Substitutions in a nanobody against a TIGR01244 family sulfur transferase

The target was a TIGR01244 family sulfur transferase from Sphingomonadaceae, and its site was a surface formed by loops and helices. The binder was a 116-residue nanobody. All structures and binding outcomes here were computed, and none was measured.

Target sequence: MHRQLDEKTLVNGQISPGDVPALKQLGVTLIVNNRPDGEDVGQPCGDEIEAAAKAAGIEYRHVPIARGMGPSDVEAMREAIHSTGDGKLFAFCRSGNRSALAWAVAKSEDGMSRDELNRLAGEAGFDLGPVAHLLRD

Starting nanobody: EVQLQASGGGLVQAGGSLRLSCAASRSLSEMEFPGWYRQAPGKQRELVASIFSDGRTYYPDSVKGRFAISRDNAENTVYLQMNSLKPEDTAVYYCNTMDRRGDFFWGQGTQVTVSS

The two are predicted to dock like this:
């Protein structure tokens, strides 16, 4: 159901509203939806996932990534990461790739090295090549 | 759906050069992050070059100064020029790209063998 990027960050592809209670049990306190609504036929509406998150007491944010990742997307992801406190952040998009890339650039701006980011992402099954030029070392 | 056609591999002596090509079928205008990777026997696949929509490039230290990635938007083709080849560059080379939805598309690999 999920792939772990670091101690406090989980990522996956598209979820349904019915998946949200399981995220609560994993200690998730914030869901970040990185997927624009309407990308595919049959895609769950973000509002339905938001309603499920509220019912479970989980904060919800929509940070859609559609045409690459701009500075405002990175900042929103940084703010989400910083706001989780003791809980965990769960981010999703269609396959999880955009969420992992956004996490990596945000963590790089916070000072995490390219080598450590590649190690963490690689262990979770993600390739950071698409943002390699944005990662510090 | 994007289809990628990689070509240009072969056998070359150390110090030589090869040029790899990766032709995209029709959707390169939707592709954000074309790149080249390689995988040697028994090793993990590694990124060797990326080119981005604004023209910036990235190379790891192992190939910087020897490899050059470029693209031709009119032909939907990405190239990898490999110069000063060494035996340790021997690998299967793959091109890839990622679309705006975050899906990766990989070409078939092309074998590059560098003899000493």
């Amino acid at each position: 159901m999920h792939r772990q990027l670091d101690e406090k960050t989980l990522v996956n592809g598209q979820i349904s509203p019915g998946d949200v209670p399981a995220l609560k049990q994993l200690g998730v306190t914030l869901i970040v939806n990185n997927r624009p609504d309407g990308e595919d036929v049959g895609q769950p509406c973000g509002d339905e996932i938001e309603a499920a998150a509220k019912a479970a007491g989980i904060e919800y944010r929509h940070v859609p990534i559609a045409r690459g990742m701009g500075p405002s997307d990175v900042e929103a992801m940084r703010e989400a990461i910083h706001s989780t406190g003791d809980g965990k952040l769960f981010a999703f998009c269609r396959s999880g790739n955009r969420s992992a890339l956004a996490w990596a650039v945000a963590k790089s701006e916070d000072g995490m090295s390219r080598d450590e980011l590649n190690r963490l992402a690689g262990e979770a099954g993600f390739d950071l090549g698409p943002v390699a030029h944005l990662l510090r070392d | 759906e994007v289809q990628l056609q990689a070509s240009g591999g072969g056998l070359v002596q150390a110090g030589g050069s090869l040029r790899l090509s990766c032709a995209a079928s029709r959707s390169l205008s939707e592709m954000e992050f074309p790149g080249w990777y390689r995988q040697a026997p028994g090793k993990q696949r590694e990124l060797v070059a990326s080119i981005f929509s604004d023209g910036r490039t990235y190379y790891p230290d192992s190939v910087k100064g020897r490899f050059a990635i470029s693209r031709d938007n009119a032909e939907n083709t990405v190239y990898l020029q490999m110069n000063s080849l060494k035996p340790e560059d021997t690998a299967v080379y793959y091109c890839n790209t990622m679309d705006r939805r975050g899906d990766f598309f990989w070409g078939q690999g092309t074998q590059v063998t560098v003899s000493s």

Numbering is sequential along each chain and follows no antibody scheme. Residues belong to the binder unless marked as the target's.

In the starting model, CDR3 lay against target E39, R67, R94, N97 and R98, while CDR2 met target A132 and H133. F33, F52, M98 and F104 surrounded target P130, and framework Y37 hydrogen-bonded to target D127. Each round modified the best design so far, called the reference.

Round 1. Once the binder carried R56S + R100F + R101Y, its predicted affinity rose. In CDR3, R100 had sat near target R67 and R101 near target R94, so the aromatic replacements probably relieved repulsion between positive charges. F100 lay against target R67 and Y101 against target E39, both keeping backbone hydrogen bonds to target R98, although the salt bridge to target D40 was lost. In CDR2, S56 only grazed target H133, which R56 had leaned on. Individual contributions could not be separated, and all three substitutions entered the reference.

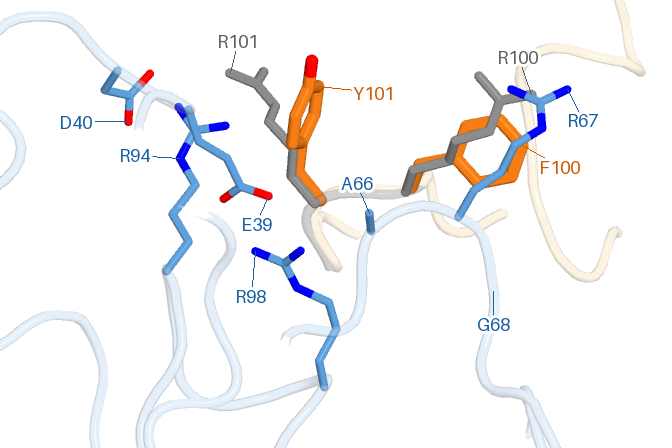
R100F and R101Y near target E39, D40, R67, R94 and R98, with old side chains gray, new ones orange and target residues blue. Each close-up shows one of several predicted models, with close polar atoms joined by dashes; the discussion ignores those that don't recur across predictions.

Round 2. With S29T + G102S + D103F in place, the binder was predicted to bind far worse. S29 in CDR1 had made no lasting contact, but in CDR3 the G102 backbone had hydrogen-bonded to target N97, and D103 had formed a salt bridge with target R94. Phenylalanine cannot supply that charge, and serine may have crowded the loop. The variant could not be placed reliably on the target and was dropped.

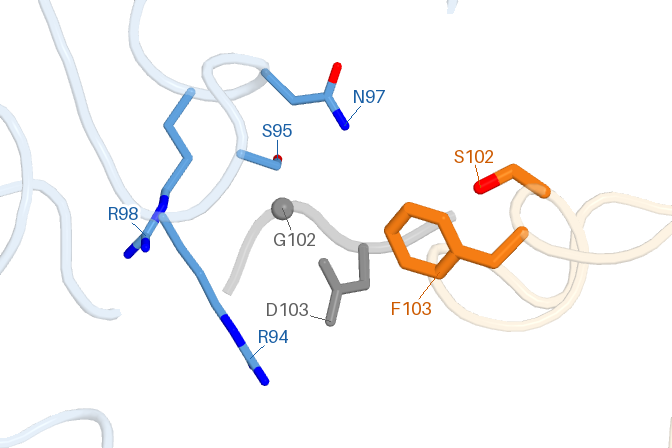
G102S and D103F, overlaid on the earlier design's pose, near target R94, S95, N97 and R98.

Round 3. G102A rendered the binder far less potent in the prediction. One added methyl group was enough to leave it without a dependable binding position. Glycine fits tight spaces and adopts backbone angles that other residues resist, and either property may have allowed the hydrogen bond to target N97. G102 stayed.

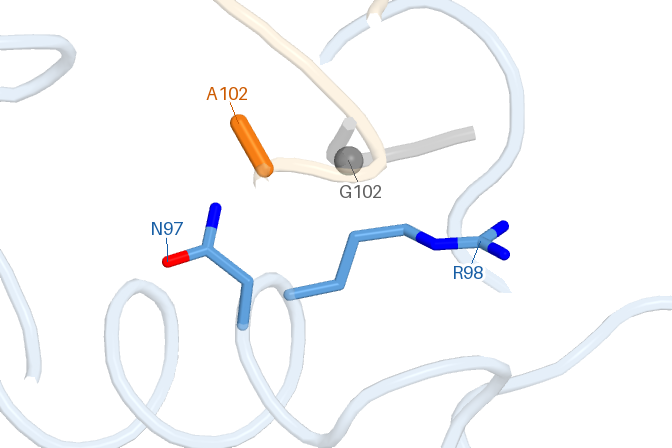
G102A beside target N97 and R98.

Round 4. Introducing F52R + F104M brought a large improvement in computed binding. In CDR2, F52 had rested on target P130 and H133, whereas R52 both touched and hydrogen-bonded to target H133. In CDR3, the flexible M104 kept the contact with target P130 but gave up those F104 had made with target N97 and D127. Framework L47 reached target G129, and Y58 traded its packing against target R114 for a hydrogen bond. Fewer rigid rings around the proline may have let the binder settle better. The pair was carried forward.

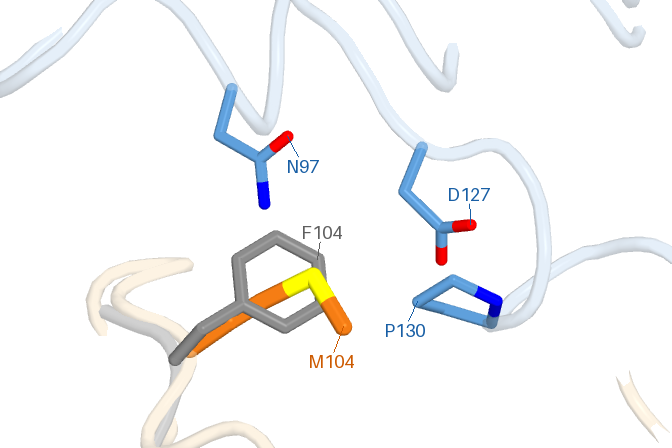
F104M near target N97, D127 and P130.

Round 5. Judged against the reference, the F100Y + Y101F + G102H variant had a far looser predicted hold. No trustworthy complex emerged to replace the contacts of F100 with target R67 and of Y101 with target E39, R94 and R98. Given round 3, losing G102 was probably enough to explain this, so little was learned about the aromatic swaps. The reference stood.

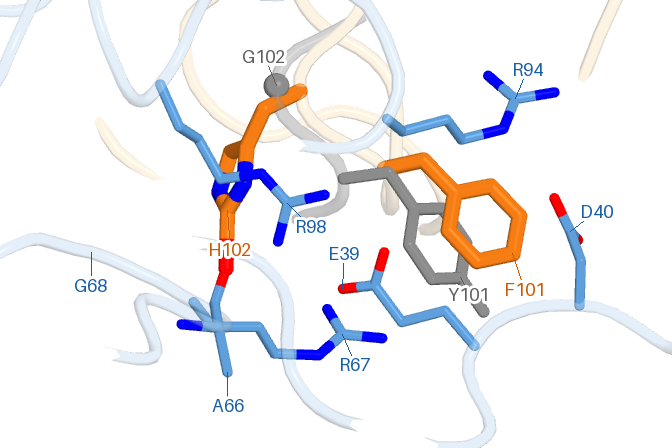
Y101F and G102H near target E39, R67, R94 and R98.

Round 6. When the binder carried R52F + F100R, its predicted affinity fell sharply. F52 returned to target P130 and H133 but could not hydrogen-bond to the histidine, and R100 merely brushed target A66, R67 and R98, where F100 had lain against the first of those arginines. The contact of L47 with target G129 and the hydrogen bond from Y58 to target R114 also disappeared. Both reversions may have contributed, and neither was kept.

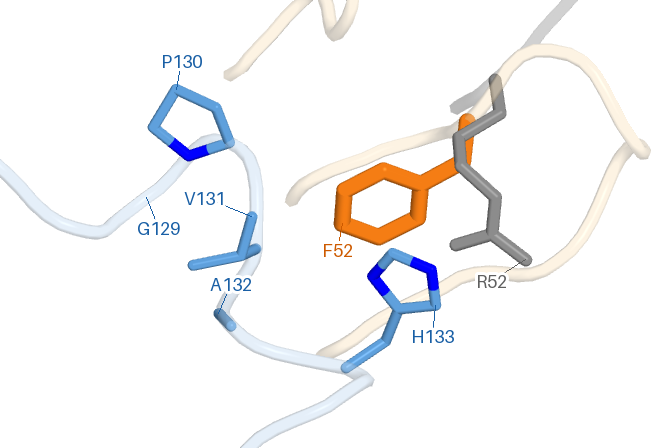
R52F beside the target stretch from G129 to H133.

Round 7. With F100T in place, the binder was expected to bind worse. T100 still touched target R67, but a small threonine offers an arginine less surface than a flat ring does. D103 gained a hydrogen bond to target S95, while E32 lost one to the backbone of target G68, and F33 and L47 came away from target G129. F100 was retained.

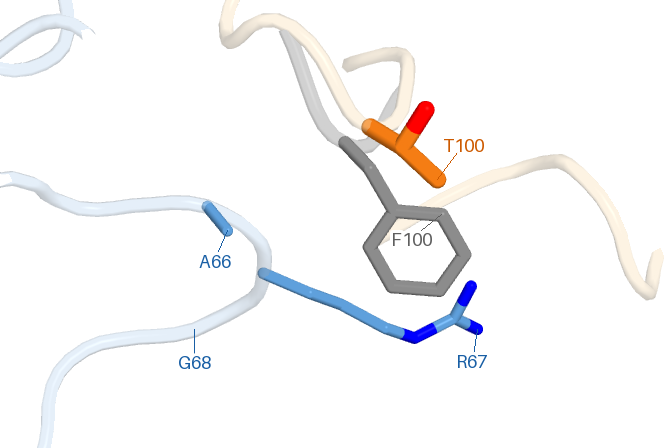
F100T near target A66, R67 and G68.

Round 8. R52W + F100H + D103I made the binder a far less potent partner in the model. Together they placed a bulky ring where R52 had bonded to target H133, changed the ring facing target R67, and removed the charge paired with target R94. The resulting pose was too uncertain to assign blame, and the variant was discarded.

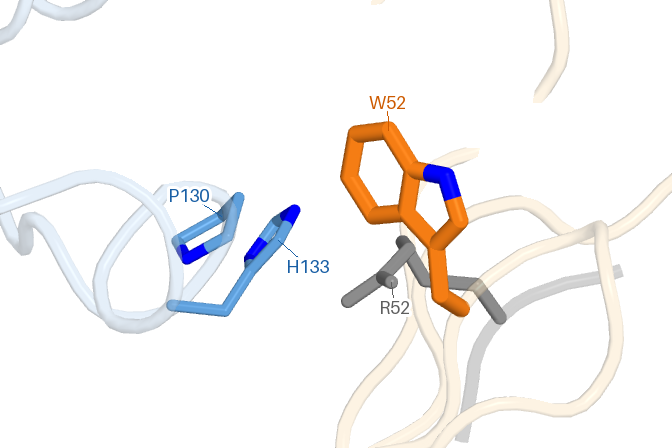
R52W, overlaid on the earlier design's pose, near target P130 and H133.

Round 9. Introducing M31F + R52H gave an improvement in predicted binding. Position 31 in CDR1 had no persistent target contact with either side chain. H52 stayed against target H133 without arginine's hydrogen bond, and the hydrogen bonds from E32 to target G68 and from Y58 to target R114 were also lost, with Y58 now simply resting on that arginine. These contacts did not explain the gain. Both substitutions joined the reference.

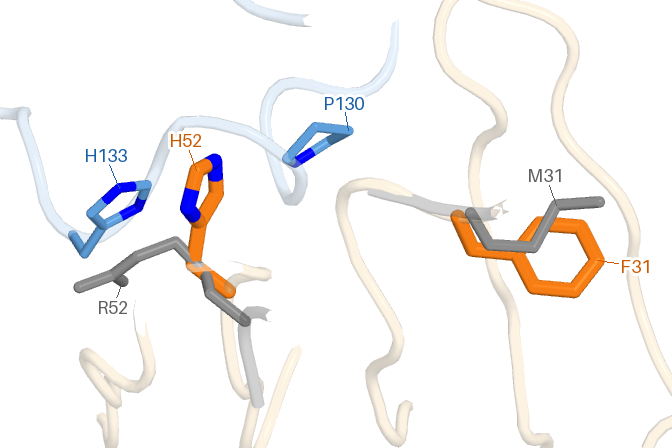
R52H and M31F, with target P130 and H133.

Round 10. Compared with the reference, the F33W + S53L variant had a looser modelled grip. In CDR1, F33 had covered target G129 and P130, whereas W33 hydrogen-bonded to target H133, and H52 lost its contact there. In CDR2, L53 just reached target R67, where serine had made no regular contact. Y37 gained contact with target G129 and Y58 regained its hydrogen bond to target R114, but the larger ring may have displaced a useful neighbor. The pair was rejected.

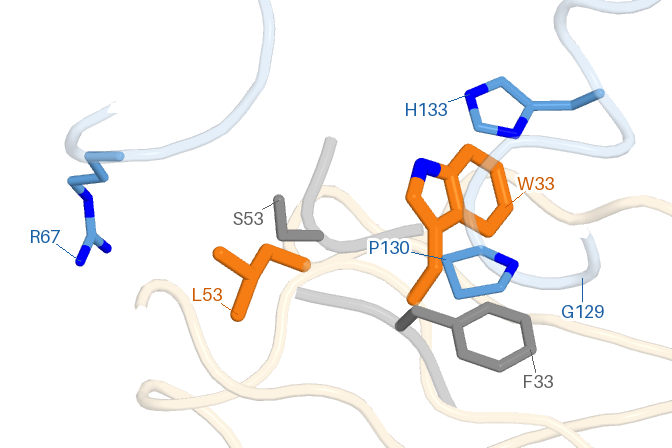
F33W and S53L near target R67, G129, P130 and H133.

Round 11. When the binder carried F33W alone, its computed affinity fell. This time W33 lay on target G129 and P130 just as F33 had, so the contacts gave no clear reason. The extra bulk may have been awkward beside the proline. The reference was unchanged.

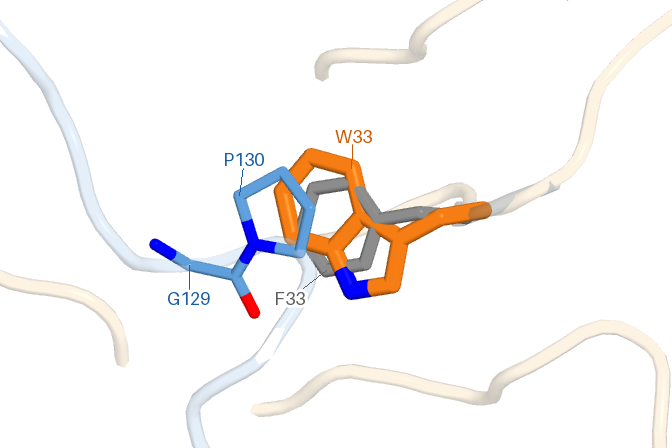
F33W beside target G129 and P130.

Round 12. With F100R in place, the binder was predicted to bind worse. R100 touched target R67 and made a backbone hydrogen bond to target R98, but it brought like charges together again, and L47 lost contact with target G129. This single substitution supported the repulsion proposed in round 1, and F100 remained.

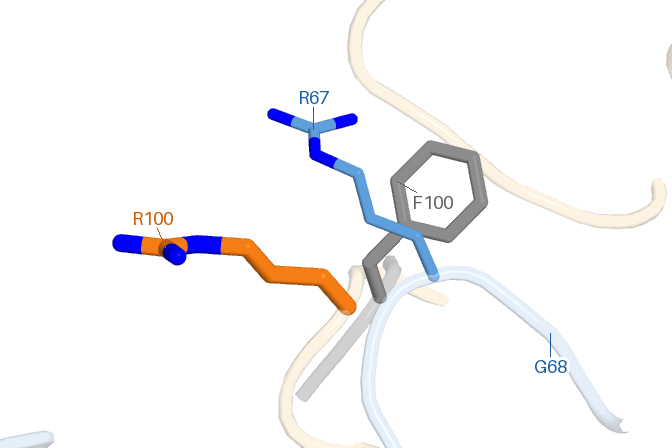
F100R beside target R67 and G68.

Round 13. D99S + G102S rendered the binder far less potent by prediction. D99 in CDR3 had only skimmed target R94, while G102 had supplied the backbone hydrogen bond to target N97. As with every earlier replacement of that glycine, no credible pose was found, which obscured any effect of D99S. Neither substitution was adopted.

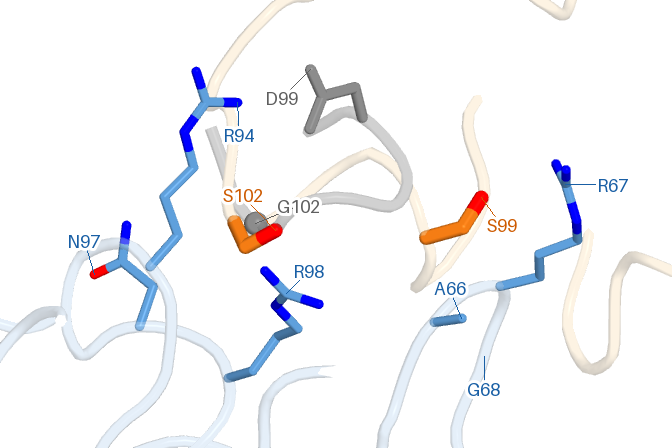
D99S and G102S near target R67, R94, N97 and R98.

Round 14. Introducing F33S produced an improvement in modelled binding. S33 kept the contact with target P130 and let go of target G129. Serine had now outperformed phenylalanine, which had outperformed tryptophan, suggesting that less bulk here eased the fit around the proline. This variant became the reference.

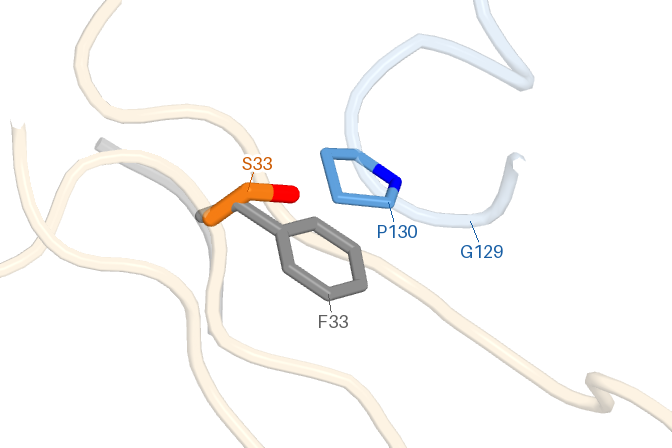
F33S beside target G129 and P130.

Round 15. Set against the reference, the S33F + H52F variant had a far weaker predicted hold. F33 touched target P130 as serine had, F52 spread from target H133 onto that same proline, and S56 lost contact with target H133. Undoing round 14 presumably explained part of the decline, and a second ring crowding the proline may have added to it. S33 and H52 were kept.

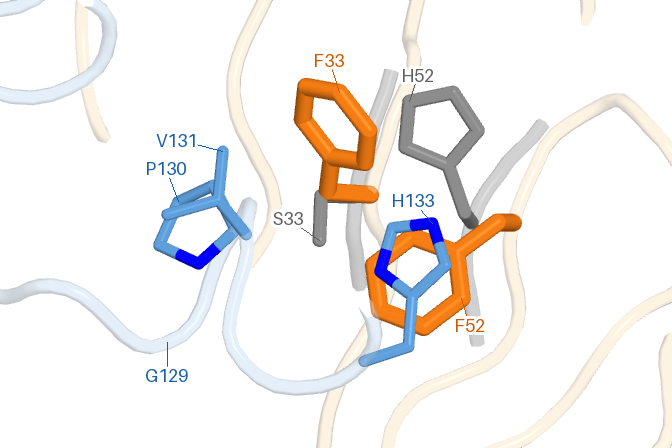
S33F and H52F near target G129, P130 and H133.

Round 16. Once the binder carried S33V + T57H + Y58E, its expected affinity dropped steeply. S33 had touched target P130, and in CDR2, T57 had grazed target H133 while Y58 spanned target R114, A132 and H133. Glutamate could in principle pair with the arginine, but it lacks tyrosine's broad face. The model gave no reliable placement to test this idea, and the reference stood.

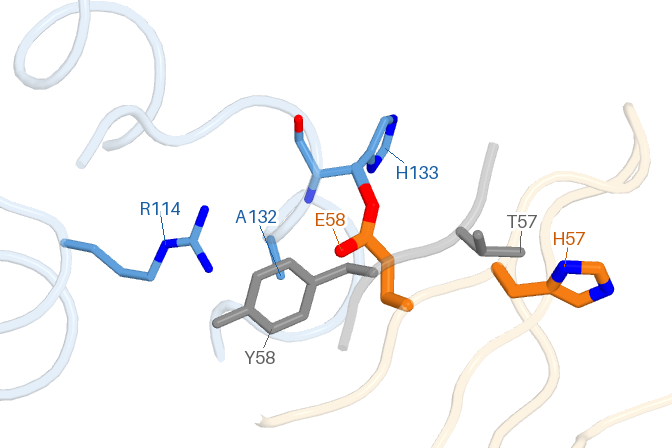
T57H and Y58E near target R114, A132 and H133.

Round 17. With S33V + G102L + D103Q in place, the binder was computed to bind far worse. Valine added bulk near target P130, leucine replaced the glycine at target N97, and glutamine removed the charge facing target R94. The complex was poorly defined, a result for which G102L alone was a plausible cause. The variant was set aside.

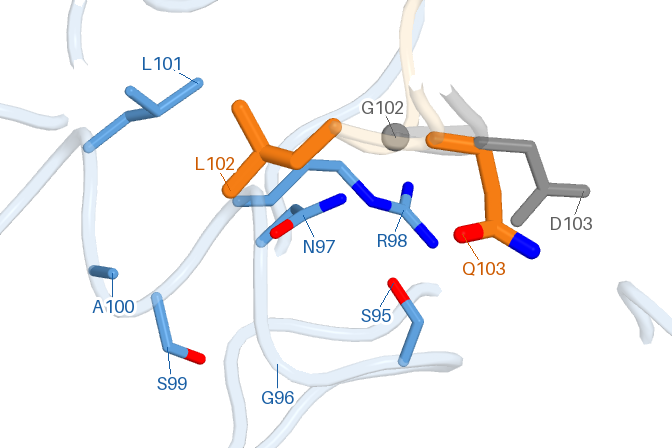
G102L and D103Q, overlaid on the earlier design's pose, near target S95, N97 and R98.

Round 18. S50T + Y58E + Y101F made the binder far less potent in the calculation. S50 in CDR2 had lightly touched target G129 and A132, Y58E again removed the ring beside target R114, and Y101F deleted a hydroxyl from the residue facing target E39 and R94. No convincing pose remained. Y58E and Y101F had each appeared in an earlier decline, but neither was tested alone. None of the three was kept.

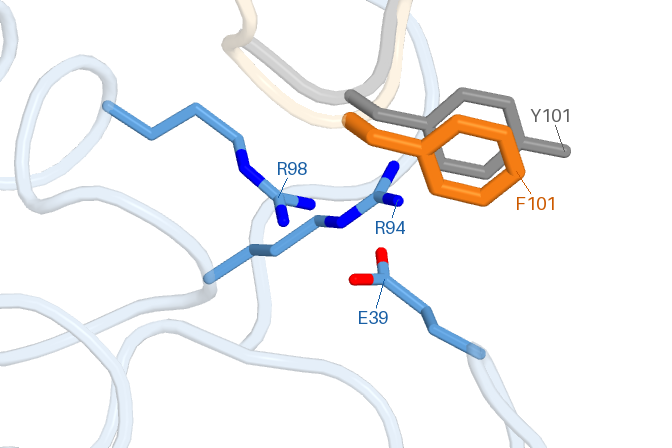
Y101F near target E39, R94 and R98.

The best design overall came from round 14 and differed from the start by M31F + F33S + F52H + R56S + R100F + R101Y + F104M. It was predicted to bind far better than the starting nanobody, with a confidently modelled interface.

Final nanobody: EVQLQASGGGLVQAGGSLRLSCAASRSLSEFESPGWYRQAPGKQRELVASIHSDGSTYYPDSVKGRFAISRDNAENTVYLQMNSLKPEDTAVYYCNTMDFYGDMFWGQGTQVTVSS

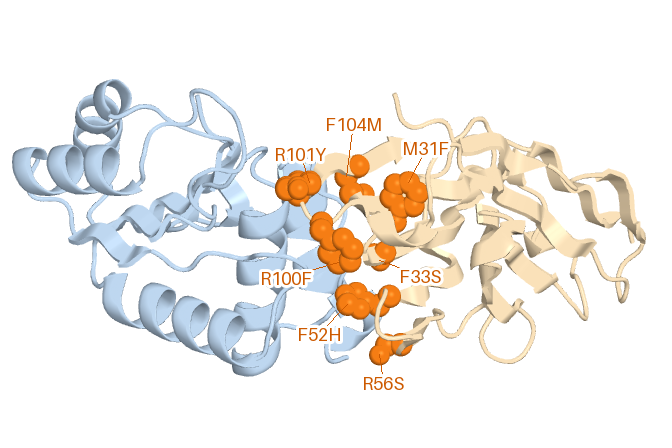
The final complex, with the target pale blue, the binder pale orange and side chains that differ from the start as orange spheres.

At the target's arginine-rich patch, the predictions favored a CDR3 without competing positive charges. Position 100 did best with phenylalanine against target R67, while arginine and threonine each fared worse. Position 102 needed glycine for its backbone approach to target N97, and even alanine was one to avoid. Y101 against target E39 and R94, and D103 paired with target R94, were also part of the favored interface, although they were only ever changed alongside other residues.

Around target P130 and H133, the predictions favored less bulk. Serine was best at position 33, and the designs that advanced had methionine at 104 and histidine or arginine, rather than phenylalanine, at 52. Y58 supplied a broad aromatic face to target R114, A132 and H133, and both variants with glutamate there fared badly. Y37 at target D127 and M98 at target L101 and P130 completed the interface but were never varied. Overall, the models favored neutral rings against the target's arginines, glycine at its asparagine, and small or flexible side chains around its proline.